Substitutions in a minibinder against a putative Bacteroidota zinc protease

The target was a putative ATP-dependent zinc protease domain-containing protein from Bacteroidota.

Target sequence: MKNKKIETLLIGASDHIDLPEFELYNLACRIDTGAATSAIHCHNVQLVEKMGLPAVSFMLLDPEHPSYQDREYYSFDFKEKIIKNSFGQIEKRFSIKTILILFGRKFKTEMTLADRESMKYPVLLGRRLLRRGFIVDVRLKDLSYRQKIANFSCE

Starting binder: QQQVEDDEDGDGMDPGLIELLSEEELAELQRLFRRYKKENPGESAYEILKRAAREVERRRRRRRRQQ

Structure prediction before any mutation:
Amino acid sequence: MKNKKIETLLIGASDHIDLPEFELYNLACRIDTGAATSAIHCHNVQLVEKMGLPAVSFMLLDPEHPSYQDREYYSFDFKEKIIKNSFGQIEKRFSIKTILILFGRKFKTEMTLADRESMKYPVLLGRRLLRRGFIVDVRLKDLSYRQKIANFSCE
Amino acid sequence: QQQVEDDEDGDGMDPGLIELLSEEELAELQRLFRRYKKENPGESAYEILKRAAREVERRRRRRRRQQ
Repeated sequence: MKNKKIETLLIGASDHIDLPEFELYNLACRIDTGAATSAIHCHNVQLVEKMGLPAVSFMLLDPEHPSYQDREYYSFDFKEKIIKNSFGQIEKRFSIKTILILFGRKFKTEMTLADRESMKYPVLLGRRLLRRGFIVDVRLKDLSYRQKIANFSCE
Repeated sequence: QQQVEDDEDGDGMDPGLIELLSEEELAELQRLFRRYKKENPGESAYEILKRAAREVERRRRRRRRQQ
């Protein structure tokens, strides 16, 4: 019989994360307890066919962002959600599962591929991730990032 | 190597399933996807993929029990 102990970590109102599968590092994020699912800013989100199978294609961030790589990404590990907007029109919304690094730990989590107009925080971290052992103190920021920088200096 | 922690997902499709398939299983998934797409032209590609992936996993489990 296995006992699973959830270790609780303190996280602030904002931080930075890594998305190694996309080679994006120190990406600014906001902690958003009002959102169920995490999100990342992207554009050109579309369903395509790769190797005879459906995949989602997307470009992360905008050309003006310092971390922008002008690179098209594909994922077979996606979900499609059909949303009816306020005008009765049918819209498709996509999310992917990917690995993000926070406090030196790897989390495979769902991220909605969204066109977010604000560029200060291209990433939102929602409750599905936060319930995995985080307590939010909105007075603080960059707790994971400061830990990362301190550990890097010890090497 | 750090252990990857997965978030909750009740949809039944393993997030890494395609990466875990053998060449034969991937070809099987591709054939099932093409067949189901022909049989269900109004169904979304996502739903067709989910159904094909479930069938591949069912056949994979059946083969393991027989060995």

All structures and binding effects here were computed, and experiments might show otherwise.

1. The first variant changed V to N at position 4, F to Q at 33, A to L at 45 and L to F at 49. V4 had no steady contact, while the others lay against target P54, with F33 also reaching L53 and L49 reaching F78. The calculation strongly disfavored the variant. No reliable pose emerged, possibly because this nonpolar cluster was disrupted.

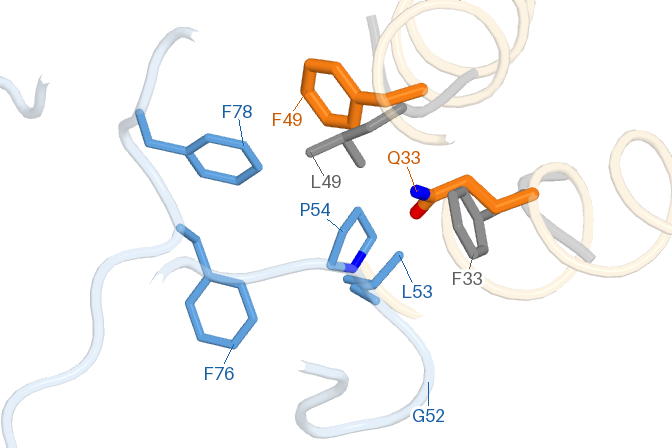
L49F and F33Q overlaid on the parent pose near target L53, P54 and F78, with old side chains gray, new ones orange and target residues blue. These views use one predicted model apiece and draw its polar contacts as dashes; only those that persist from model to model count as bonds in the text.

2. F to Y at position 33 altered the helix 1 ring resting on target L53 and P54. This was predicted to stabilize the complex, and the variant became the parent sequence. Tyrosine kept the same contacts, which left the benefit of its hydroxyl unexplained.

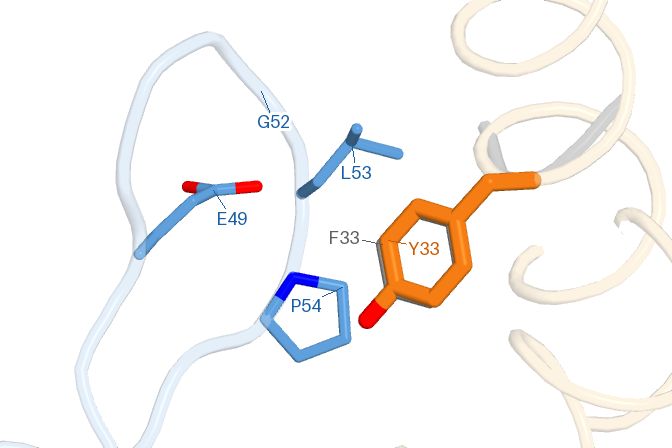
F33Y beside target L53 and P54.

3. M to L at position 13 replaced a loop residue that grazed target F76 and D77. Predicted binding was essentially unchanged, and the parent was retained. The pose shifted and leucine made no steady contact, suggesting that the methionine had contributed little.

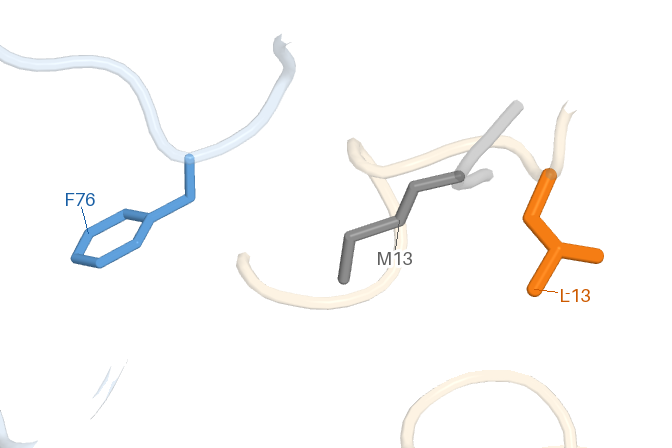
M13L near target F76.

4. E to P at position 23 was paired with A to I at 45. E23 had no steady contact, and A45 touched target P54. The pair was predicted to impair binding and was dropped. I45 additionally reached target L47, and binder E8 hydrogen-bonded to the target K97 backbone, so the contacts did not explain the loss. Proline may have disturbed helix 1.

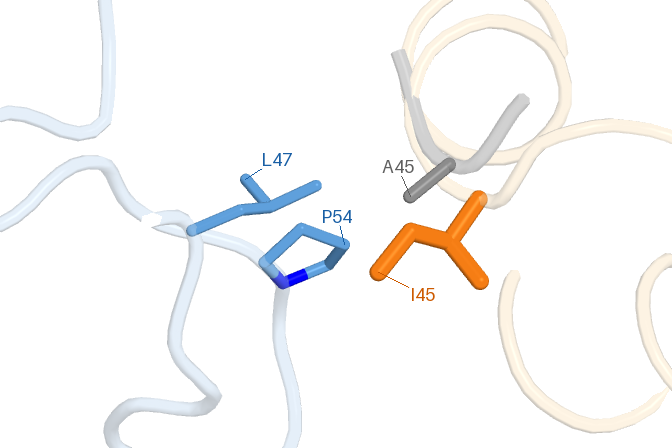
A45I beside target L47 and P54.

5. This variant changed D to N at position 6, then without a steady partner, and Y to N at 33, which covered target L53 and P54. It was expected to be a much weaker binder. No dependable pose was found, plausibly because small, polar asparagine could not replace the ring.

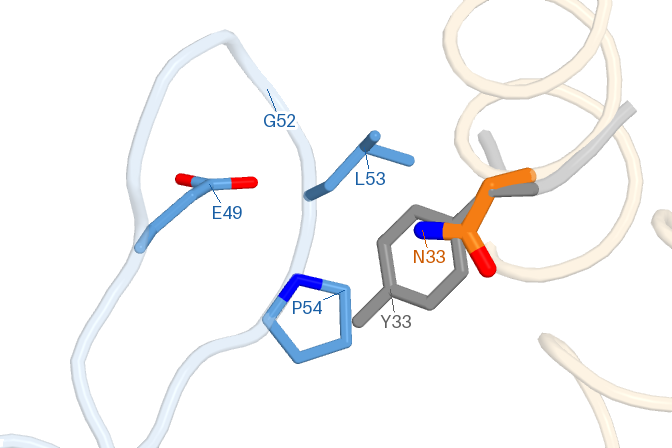
Y33N overlaid on the parent pose near target L53 and P54.

6. V to W at position 4 accompanied Q to M at 30. V4 lacked steady contacts, whereas Q30 lay against target L53 and hydrogen-bonded to the M51 backbone. The substitutions were predicted to destabilize the complex severely. The binder could not be placed reliably; methionine's inability to donate that bond or tryptophan's bulk may have been responsible.

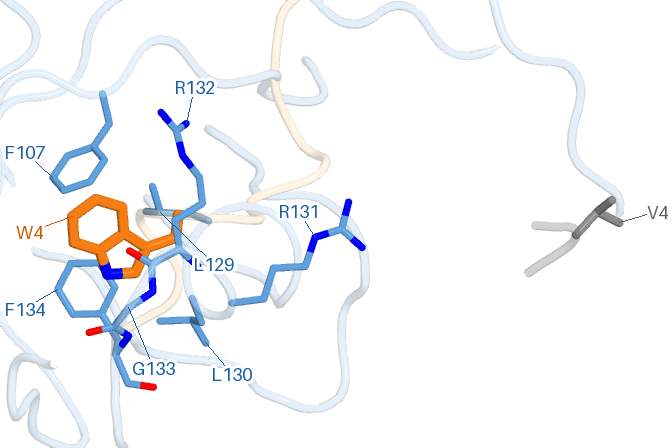
V4W overlaid on the parent pose near target F107 and R132.

7. E to Y at position 5 was combined with Y to W at 46. E5 had no steady partner, and Y46 rested on target F78, K79 and E80. The calculation favored this variant, making it the parent. In a shifted pose, W46 kept those contacts and hydrogen-bonded to the target E80 backbone, while Y5 brushed target K106. Binder M13 gained packing on target D77 and backbone hydrogen bonds with D77 and K108. The larger ring and better-anchored loop may both have helped.

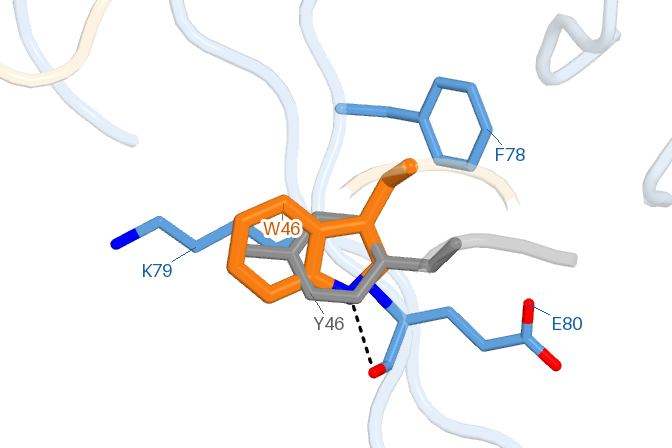
Y46W against target F78, K79 and E80.

8. The substitutions were Q to E at position 3, M to L at 13, L to V at 29 and A to I at 45. On the target, Q3 grazed K106, M13 engaged D77 and K108, L29 touched L53, and A45 touched P54. Binding was predicted to improve, and all were carried forward.

E3 formed a salt bridge with target K106, L13 added target F76, V29 kept target L53, and I45 packed against target L47 and F78. Binder I18 and L26 reached target M51 and Y5 settled against K106, although W46 lost its hydrogen bond. Charge pairing and fuller nonpolar packing probably contributed, but no substitution was isolated.

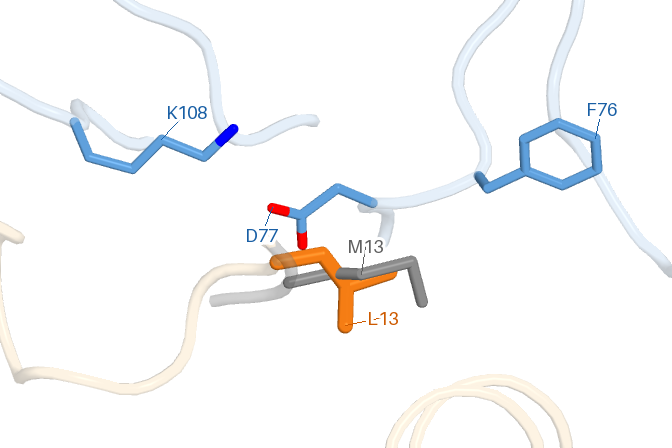
M13L near target F76, D77 and K108.

9. This variant introduced L to K at position 13, P to Q at 15, E to Q at 19 and L to H at 49. L13, E19 and L49 all touched target F76, L49 also met L53 and P54, and P15 lay on target I99. It was heavily disfavored by the calculation. No credible pose remained, consistent with polar groups suiting this nonpolar surface poorly.

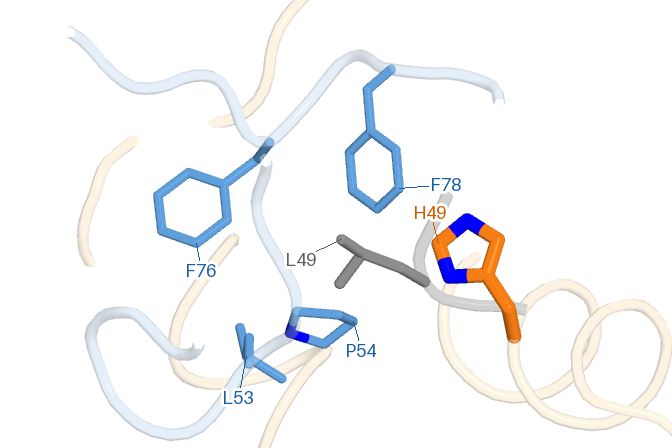
L49H overlaid on the parent pose near target L53, P54, F76 and F78.

10. E to A at position 8 and D to S at 9 joined I to N at 18 and E to Q at 19. E8 and D9 formed salt bridges with target R128, I18 contacted target M51, L53 and F76, and E19 touched F76. A much weaker binder was expected. The pose became uncertain, perhaps because charge pairing and nonpolar packing were removed together.

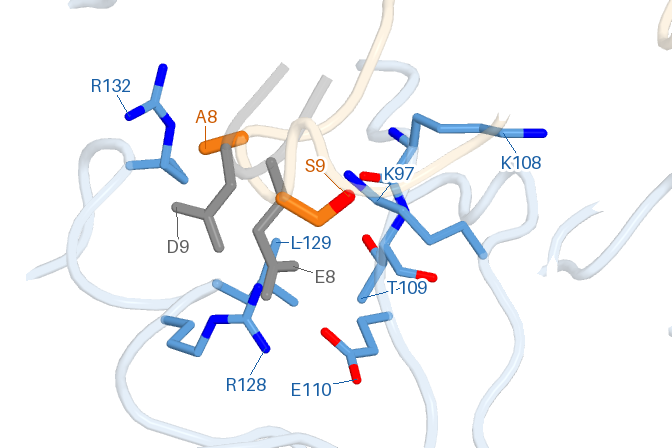
E8A and D9S overlaid on the parent pose near target K97 and R128.

11. Next came V to I at position 4, Y to I at 5, V to L at 29 and I to T at 48. V4 skimmed target K106, Y5 lay across target I99, K106 and K108, V29 met target L53, and I48 had no steady contact. The set was predicted to destabilize the complex and was not kept. The substituted positions retained their partners, leaving the cause unclear.

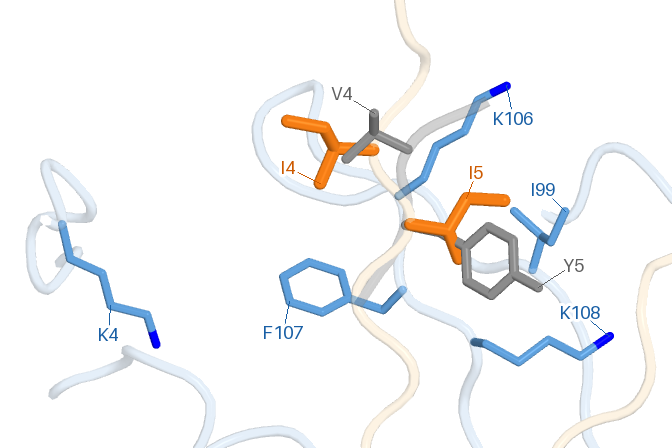
Y5I and V4I near target I99, K106 and K108.

12. I to V at position 18 shortened a loop side chain touching target M51, L53 and F76. This alone was predicted to impair binding greatly. Valine retained M51 and F76 but lost L53, suggesting that isoleucine's extra carbon was needed to fill the patch.

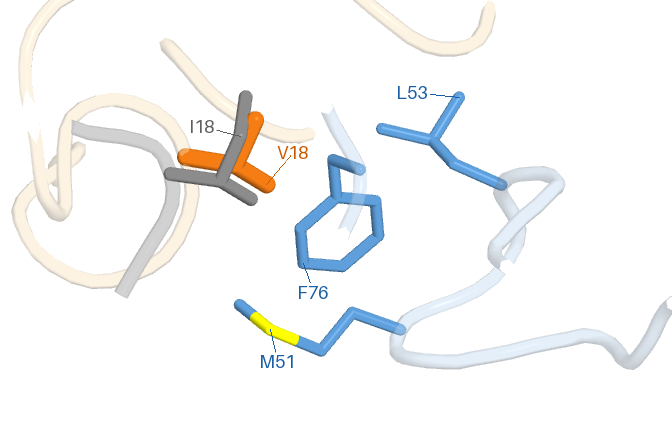
I18V among target M51, L53 and F76.

13. The variant changed D to H at position 6, E to I at 8, G to S at 12 and I to N at 18. D6 and E8 paired with the target backbone around K108 and formed salt bridges with R132 and R128, respectively. G12 grazed target D77, K97 and K108, and I18 occupied its nonpolar patch. The calculation strongly disfavored the combination. It yielded no trustworthy pose, and losing either the acids or I18 could account for that.

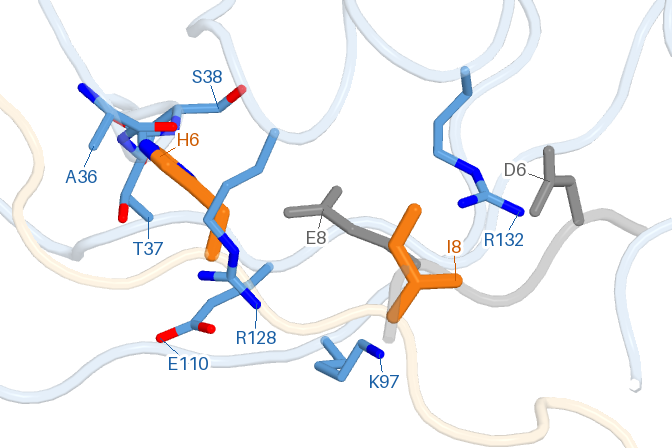
E8I and D6H overlaid on the parent pose near target R128 and R132.

14. D to A at position 6, D to Q at 7 and E to K at 8 replaced acids paired with target R132, K97 and R128, respectively. The variant was expected to be a weaker binder and was set aside. A6 and K8 made no steady contact, Q7 touched the target only lightly, and binder D11 lost its salt bridge to target K79. This basic surface apparently needed negative charge to hold the loop.

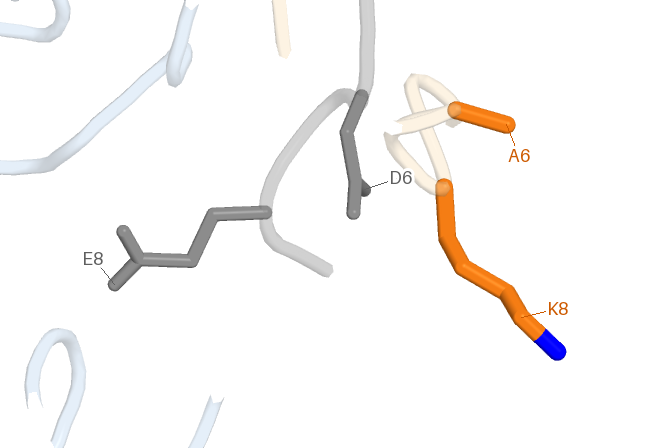
E8K and D6A, with the parent binder overlaid on the new pose.

15. L to N at position 20, E to I at 47 and E to M at 57 involved binder residues without steady target contacts. They were predicted to stabilize the complex and entered the parent sequence. The new residues made no steady contacts either, and L13 lost target F76, so the interface did not explain the gain. An effect on the binder's own fold was possible.

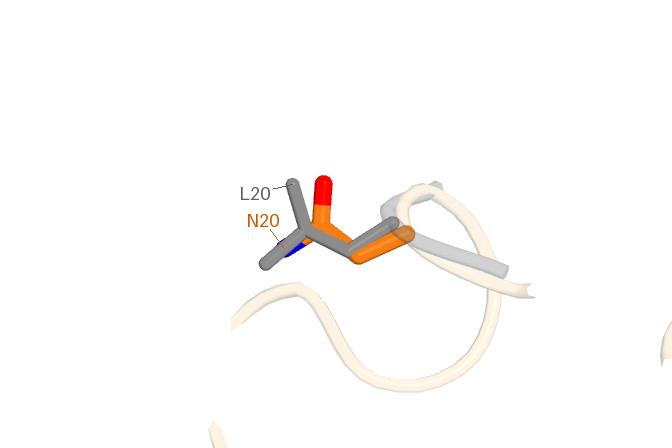
L20N, with no target residue close enough to draw.

16. The substitutions were I to M at position 18, L to W at 26, Q to M at 30 and K to H at 50. I18, L26 and Q30 all engaged target M51, while binder K50 formed a salt bridge with target D77. Predicted binding was sharply impaired. No reliable pose was obtained, perhaps reflecting crowding around M51 and the loss of polar bonds.

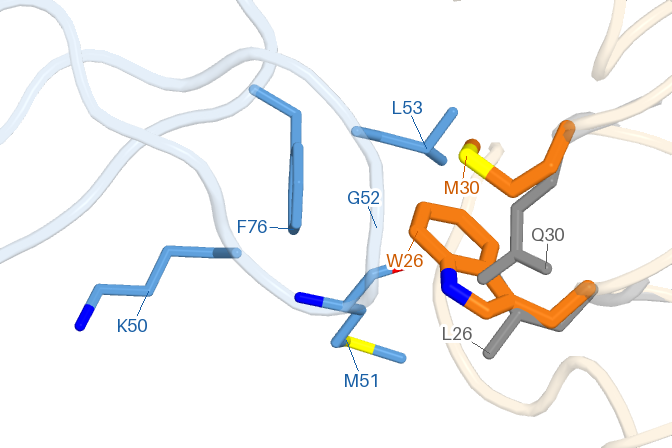
Q30M and L26W overlaid on the parent pose near target M51 and L53.

17. D to Y at position 11 was paired with W to Y at 46. D11 formed salt bridges with target K79 and K97, and W46 covered target F78, K79 and E80. The calculation disfavored the pair, and the parent stood. Y46 kept those contacts, but Y11 only brushed target D77 and K97. Binder D9 picked up target K97, while Y5 and D6 lost some contacts. The missing charge, the smaller ring or both may have mattered.

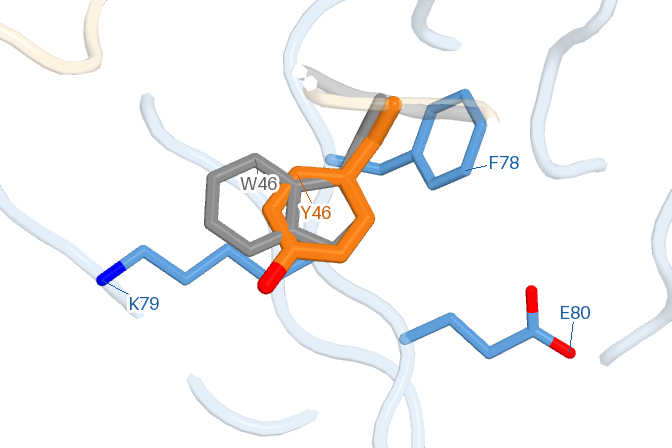
W46Y against target F78, K79 and E80.

Variant 15 was the best overall, with a confidently modelled interface and much stronger predicted binding than the starting design.

Final binder: QQEVYDDEDGDGLDPGLIENLSEEELAEVQRLYRRYKKENPGESIWIILKRAAREVMRRRRRRRRQQ

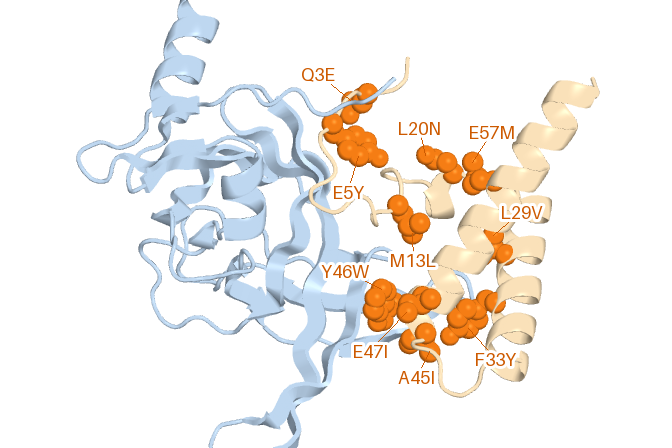
The final complex, with the target pale blue, the binder pale orange and side chains that differ from the start as orange spheres.

The predictions favored nonpolar coverage of target L47, M51, L53, P54, F76 and F78 by binder I18, L26, V29, Y33, I45 and L49. The clearest preferences were isoleucine over valine at 18 and tyrosine over phenylalanine at 33. Favored designs also placed tryptophan at 46 against target F78 to E80, a hydrogen-bonding glutamine at 30 and a lysine at 50 opposite target D77.

They further favored an acidic loop, with binder positions 3, 6 to 9 and 11 facing target K79, K97, K106, R128 and R132, supported by Y5 packing and backbone hydrogen bonds from positions 6, 8 and 13. Shortening I18 was disfavored on its own. Removing the loop's acids, replacing Q30 or putting small polar residues into the nonpolar cluster also appeared best avoided, although these changes were tested only in combination.